Nanobody design against a resolvase N-terminal domain

The target was the N-terminal domain of a resolvase from Anaerobium acetethylicum. Its site combined a helical face, bearing both acidic and hydrophobic side chains, with a neighbouring strand and adjoining loops.

Target sequence: MEEHVRICIYVRSNDRSSKLDTRLEELLEFAKQHSLKVTKCIVEIDEAGDISREGIKQLLRGLCDGEYEMILITSIDTITKCGKEIHSFLETVERYGKSLYSVGDGKKLTINSYSIS

Starting nanobody: QVQLQESGGGLVQAGGSLRLSCAASEHLSSKYVMGWFRQAPGKEREFVAAILWKDGSAYYADSVKGRFTISRDNAKRTQYLQMSSLKPEDTAVYYCAARLGEEDIDNLDLYPYWGQGTQVTVSS

Predicted starting complex, target first:
Amino acid sequence: MEEHVRICIYVRSNDRSSKLDTRLEELLEFAKQHSLKVTKCIVEIDEAGDISREGIKQLLRGLCDGEYEMILITSIDTITKCGKEIHSFLETVERYGKSLYSVGDGKKLTINSYSIS
Amino acid sequence: QVQLQESGGGLVQAGGSLRLSCAASEHLSSKYVMGWFRQAPGKEREFVAAILWKDGSAYYADSVKGRFTISRDNAKRTQYLQMSSLKPEDTAVYYCAARLGEEDIDNLDLYPYWGQGTQVTVSS
């Protein structure tokens, strides 16, 4: 009775480009290769500098509600480039008892992962 | 990213027919799935139909099987929903949606791309 880890894929770009589909495809393939169950996909066209944007609110709401246990992204820059916001975001994920995985870094991201803030 | 534009909605009497169209702004790779969802006032958005872009395979919600037909035209980057034998219960805003991949094809949370919707009203 093994169940797959349920995840949300989150992709963001500053503009409409074919790179959005490429990034989404890469994350979907990663999920398939690692037997992760994708329960939600969020694609957002917005700047990285405001963590209060609708895509992030939606992402965190689903995480809090238990719709998935892990967020899958290409890199933390997908969420924000602001160090204070990175720390706040990671703190929230950890407070919910959930996880965030960066394919580009090949690891789960935690508060302890960010020593230079 | 793909942008979706619906058309073809309107008012029709019960038993009538309508054809909805949804045009995509960009070429669709073979990995795309296009679909239709609908939302009646006060109700949750629900799956209606989907079509695999690669081969035209179609999937339908039980409530519309035999009455609705989904199809696509690759050259026009357009999918169509032919609705026949319409009932007042089919009254809703109909949304075009698109996604990559086909697992759990009726789960709206896996569709990141949406149109703005077109109203279909079926009078008794």
């Amino acid at each position: 009775m093994e169940e797959h880890v349920r995840i949300c894929i989150y992709v963001r770009s500053n503009d409409r480009s074919s790179k959005l589909d490429t990034r989404l495809e890469e994350l979907l393939e990663f999920a398939k290769q690692h037997s992760l169950k994708v329960t939600k996909c969020i694609v957002e066209i917005d700047e990285a500098g405001d963590i209060s944007r609708e895509g992030i609110k939606q992402l965190l709401r689903g995480l809090c509600d238990g719709e998935y246990e892990m967020i899958l992204i290409t890199s933390i820059d997908t969420i924000t480039k602001c160090g204070k916001e990175i720390h706040s975001f990671l703190e929230t994920v950890e407070r919910y008892g959930k996880s965030l995985y960066s394919v580009g870094d090949g690891k789960k991201l935690t508060i302890n992962s960010y020593s230079i803030s | 990213q793909v942008q979706l534009q619906e058309s073809g909605g309107g008012l029709v009497q019960a038993g009538g027919s309508l054809r909805l169209s949804c045009a995509a702004s960009e070429h669709l790779s073979s990995k795309y799935v296009m679909g239709w969802f609908r939302q009646a006032p006060g109700k949750e958005r629900e799956f209606v139909a989907a079509i695999l872009w690669k081969d035209g395979s179609a999937y339908y919600a039980d409530s519309v099987k035999g009455r609705f037909t989904i199809s696509r035209d690759n050259a026009k980057r357009t999918q169509y929903l032919q609705m026949s034998s319409l009932k007042p219960e089919d009254t809703a805003v109909y949304y075009c949606a698109a996604r990559l991949g086909e697992e759990d094809i009726d789960n709206l949370d896996l569709y990141p791309y949406w149109g703005q919707g077109t109203q279909v009203t079926v009078s008794s």

All structures and binding effects here were computed, not measured, and may be mistaken. Residues are numbered sequentially along each chain, without an antibody numbering scheme. Mutations were always in the nanobody, and each mutant was compared with the template, the best design up to that point.

Mutant 1. L100V shortened a CDR3 leucine that lay against D21, L24 and E25 on the target helix. The mutant ranked lower. Valine kept target L24 and E25 and reached target L28, but lost D21. In this template, the shorter side chain may have covered the helix less well.

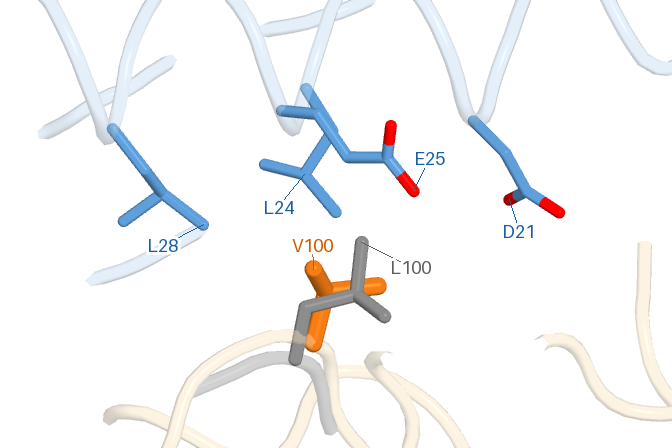
L100V with target D21, L24, E25 and L28, showing the old side chain in gray, the new one in orange and target residues in blue. Here and below, any dashes link polar atoms that lie close in one sampled model; the text follows the consensus of the predictions, so the two can differ.

Mutant 2. Y32R replaced a CDR1 tyrosine that hydrogen-bonded to target D21. It was predicted to improve binding. Arginine formed a salt bridge with the same aspartate, and a positive charge probably suited this acidic spot better than a neutral hydroxyl. The mutant became the template.

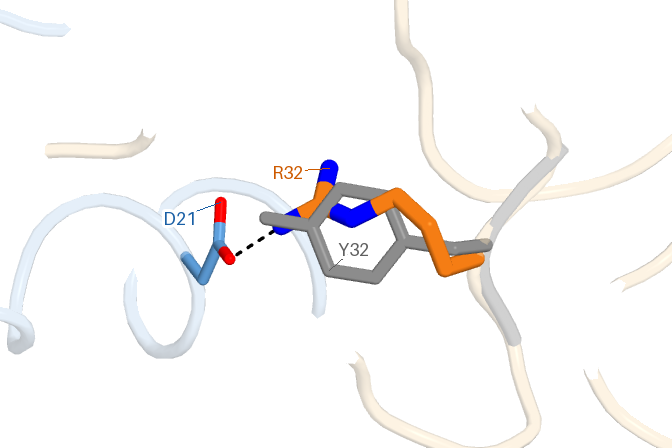
Y32R with target D21.

Mutant 3. L100F+N107Y put two aromatic residues into CDR3, replacing the leucine on the target helix and an asparagine that grazed target T39. By the score, the pair was far inferior. F100 kept the leucine's partners and added target L28, Y107 made no lasting contact, and nanobody Y113 gained target L24. These contacts did not explain the drop, and neither mutation could be singled out.

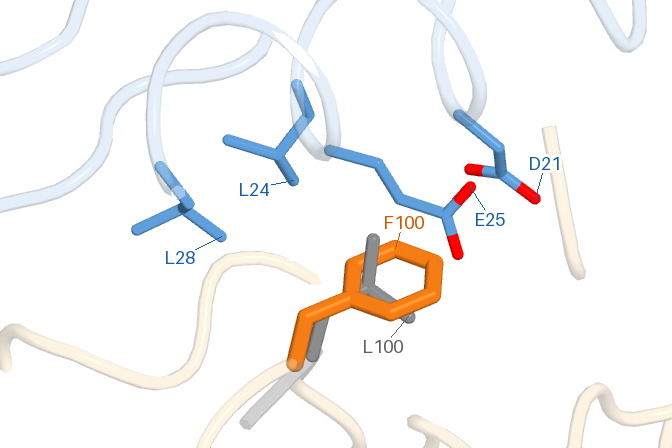
L100F with target D21, L24, E25 and L28.

Mutant 4. D109E lengthened a CDR3 aspartate that rested on target K40, shared a backbone hydrogen bond with target C41 and sat near the like charge of target E67. The ranking was essentially unchanged, and the template stayed. Glutamate added a salt bridge with K40 but remained close to E67, so repulsion may have offset the gain. The backbone bond, which needs no particular side chain, persisted.

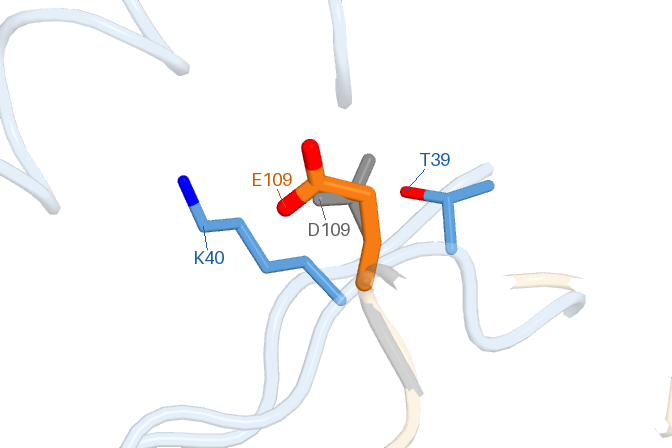
D109E with target T39 and K40.

Mutant 5. L100R put a positive charge in place of the leucine touching target D21, L24 and E25. This was predicted to impair binding severely. Arginine formed a salt bridge with E25 but left D21 and L24. The ion pair apparently could not make up for lost nonpolar packing against the helix.

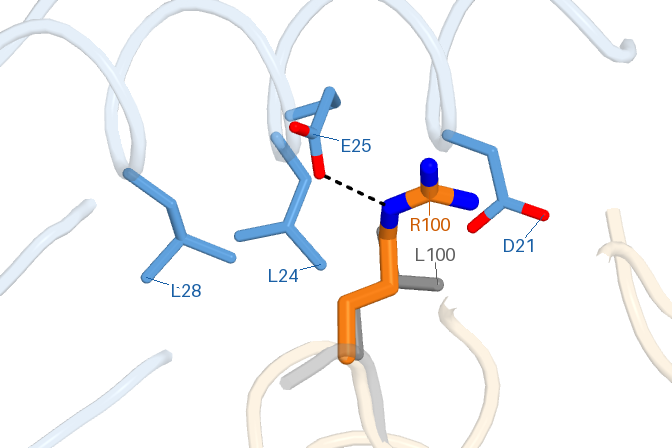
L100R with target D21, L24, E25 and L28.

Mutant 6. L28Y+D104E changed a CDR1 leucine with no stable target contact and a CDR3 aspartate salt-bridged to target K37. The mutant ranked higher and became the template. E104 kept the bridge, while Y28 only brushed target D21. Elsewhere, nanobody S29 settled against D21 with a backbone hydrogen bond, L100 reached target L28, and nanobody Q1 lost a backbone bond to target S17. The loops may have seated better on the helix, though the two mutations' contributions could not be separated.

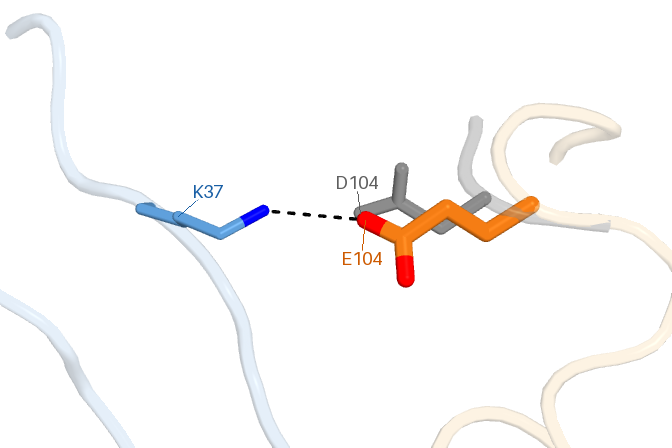
D104E with target K37.

Mutant 7. P112L replaced a CDR3 proline lying on C41, I42 and V43 of the target strand. The result was far inferior by the score. No reliable bound arrangement was predicted, so there were no new contacts to interpret. Proline's compact, rigid ring may have both fitted the strand and held CDR3 in shape.

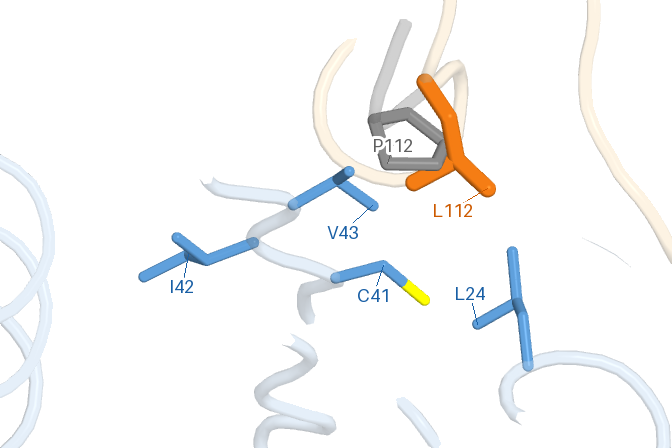
P112L with target L24, C41, I42 and V43.

Mutant 8. G101S added a side chain to a CDR3 glycine that had no persistent contact with the target. It ranked much lower. Serine made only glancing contact with target L28, while nanobody L100 lost that residue and nanobody S29 lost its hold on target D21. Glycine may have allowed a backbone shape or close approach that serine could not.

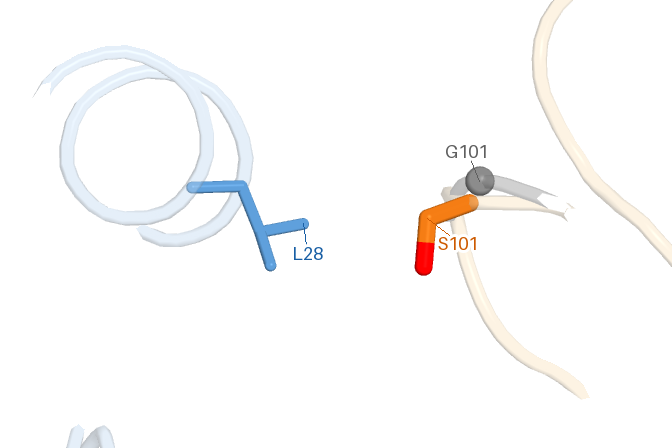
G101S with target L28.

Mutant 9. D109E+Y111V changed the CDR3 aspartate, which in this template already formed a salt bridge with target K40, and a tyrosine that just skimmed target C41. Together they were predicted to impair binding greatly. E109 kept the aspartate's contacts but lay near target E67, and V111 still skimmed C41. Nanobody P112 lost target I42, and Y113 lost target L24. Since D109E had been neutral on an earlier template, suspicion fell on the loss of a tyrosine that might brace the loop, but Y111V was not tested alone.

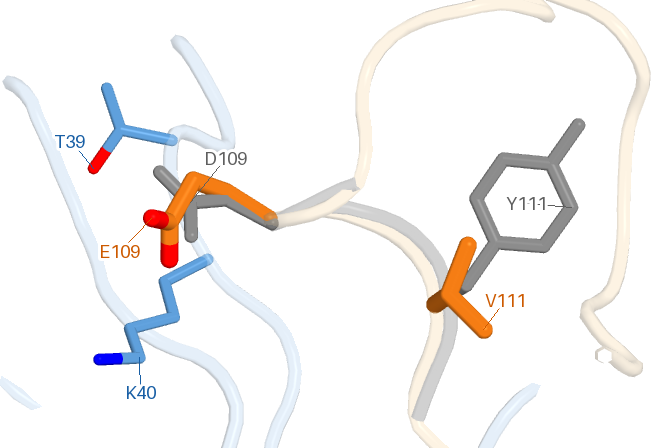
D109E, from the D109E+Y111V mutant, with target T39 and K40.

Mutant 10. S29K+L100M replaced the CDR1 serine whose backbone bonded to target D21 and the CDR3 leucine spanning target D21, L24, E25 and L28. This combination was inferior by the score. K29 touched D21 without the hydrogen bond or a salt bridge, and M100 kept only L24 and E25. Nanobody P112 and Y113 also lost target I42 and L24, respectively. The fit seemed looser overall, but either mutation could have been responsible.

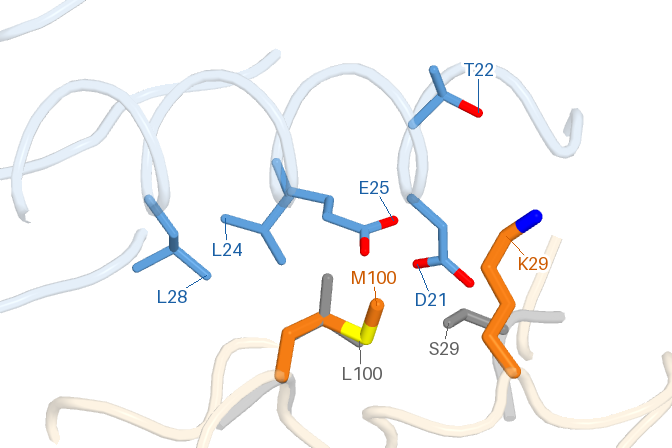
L100M+S29K with target D21, T22, L24, E25 and L28.

Mutant 11. E26I made a CDR1 glutamate with no lasting target contact hydrophobic. The score hardly moved, and the template was retained. Isoleucine just reached target D21, while nanobody S29 lost D21 and P112 lost target I42. Position 26 seemed peripheral, and those lost contacts were evidently not always decisive.

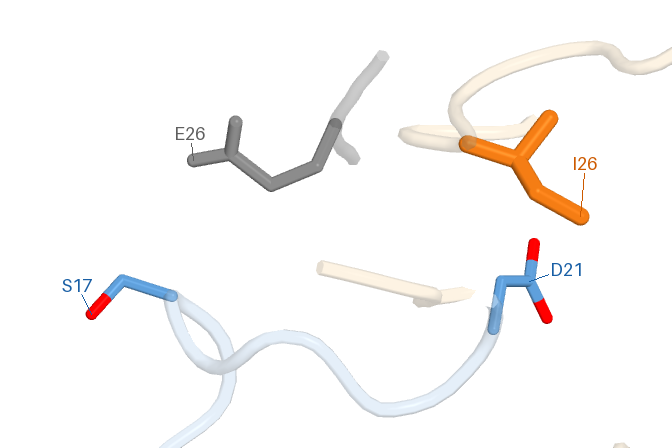
E26I with target S17 and D21.

Mutant 12. Y28L+R32Y restored two original CDR1 residues, removing the tyrosine that brushed target D21 and the arginine salt-bridged to it. The mutant ranked far lower. L28 of the nanobody made no stable contact, and Y32 lay against D21 with a neutral hydrogen bond. Nanobody S29 lost D21, and L100 lost target L28. Giving up the salt bridge was a plausible cause, in line with mutant 2, although both positions had changed.

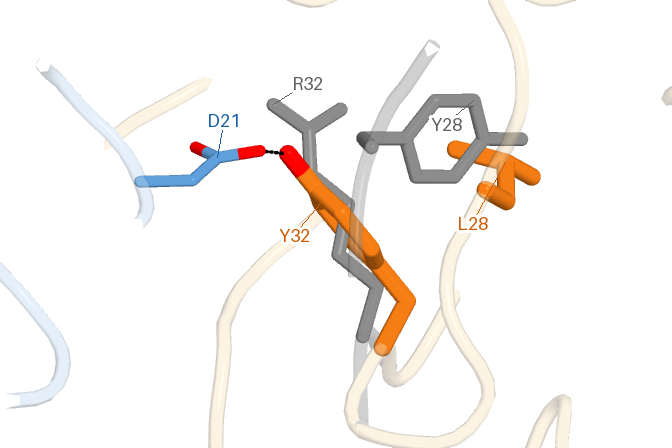
R32Y+Y28L with target D21.

Mutant 13. L100V again shortened the leucine, which now touched target D21, L24, E25 and L28 in a template carrying Y28, R32 and E104. This time it was predicted to improve binding, and the mutant became the template. Valine kept all the leucine's partners, including the D21 it had lost in mutant 1. Nanobody H27 also met target S18, and S29 hydrogen-bonded to target E25. With the intervening mutations in place, a smaller side chain may have let CDR1 settle closer to the helix.

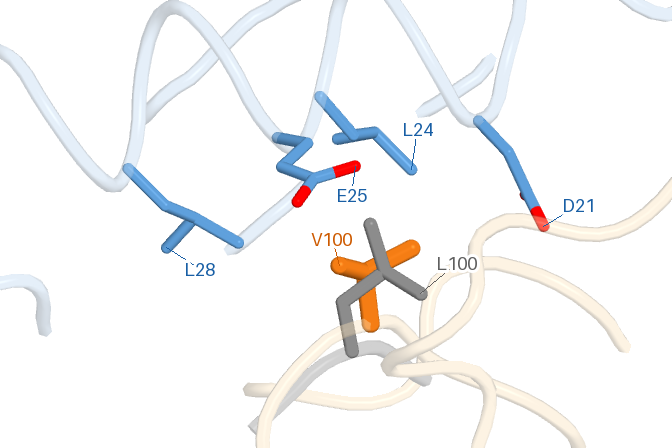
L100V with target D21, L24, E25 and L28.

Mutant 14. Y113F removed the hydroxyl from a CDR3 tyrosine that packed against target L20, L24 and V43 and hydrogen-bonded to target D21. By the score, it was greatly inferior. Phenylalanine kept the packing but could not make the hydrogen bond. Nanobody V2 replaced Q3 against target I45, and Y28 moved onto D21. The hydroxyl probably mattered because an aspartate enclosed in an interface needs polar partners.

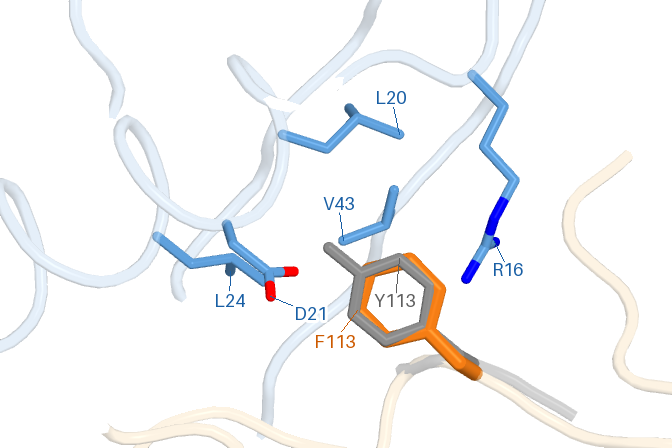
Y113F with target R16, L20, D21, L24 and V43.

Mutant 15. R32Y, now on its own, replaced the arginine paired with target D21. A large impairment of binding was predicted. Tyrosine touched and hydrogen-bonded to D21, but nanobody S29 lost its backbone bond there, H27 lost target S18, and Q3 lost target I45. The salt bridge likely helped anchor CDR1, and its loss may also account for mutant 12.

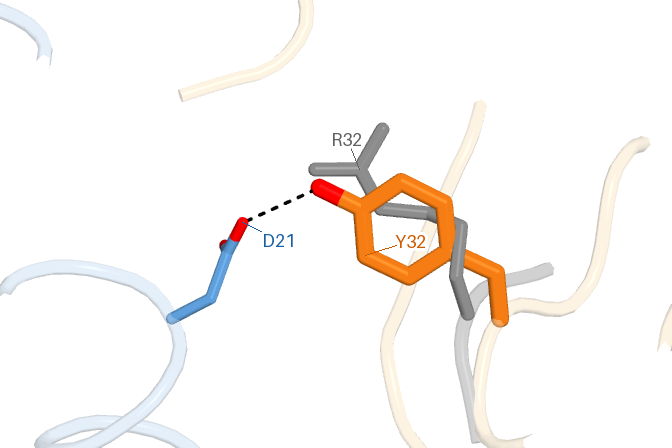
R32Y with target D21.

The best design was mutant 13, carrying L28Y+Y32R+L100V+D104E. It ranked far higher than the starting nanobody, and its interface was predicted with confidence.

Final nanobody: QVQLQESGGGLVQAGGSLRLSCAASEHYSSKRVMGWFRQAPGKEREFVAAILWKDGSAYYADSVKGRFTISRDNAKRTQYLQMSSLKPEDTAVYYCAARVGEEEIDNLDLYPYWGQGTQVTVSS

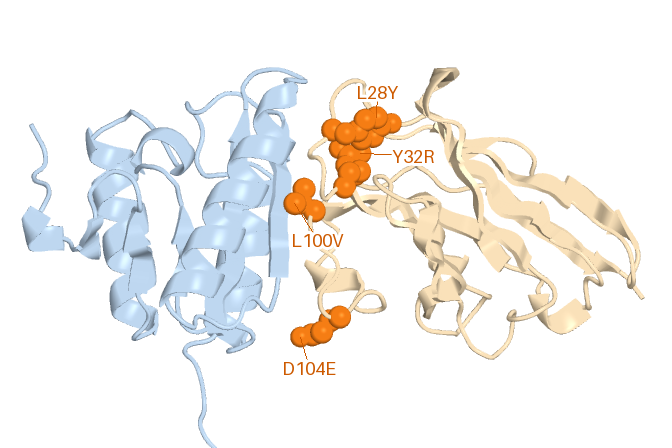
The final complex, with the target in pale blue, the nanobody in pale orange and side chains that differ from the start as orange spheres.

On the target helix, the predictions favored surrounding D21 with polar partners, above all a positive arginine at nanobody position 32 and the tyrosine hydroxyl at 113, whose ring covered target L20, L24 and V43. Nanobody S29 added hydrogen bonds, and K31 paired with target E25. Position 100 suited a compact aliphatic side chain against target L24 and L28, with valine preferred over leucine only after the other mutations were present.

Along the target strand and adjoining loop, the favored design kept nanobody P112 on C41 to V43, L110 on V38 to K40, a backbone bond from position 109 to C41, and acidic residues at 104 and 109 facing K37 and K40. The predictions argued against arginine at 100, tyrosine at 32, phenylalanine at 113, and replacing G101 or P112. Phenylalanine or methionine at 100 and valine at 111 were also suspect, though tested only alongside other mutations.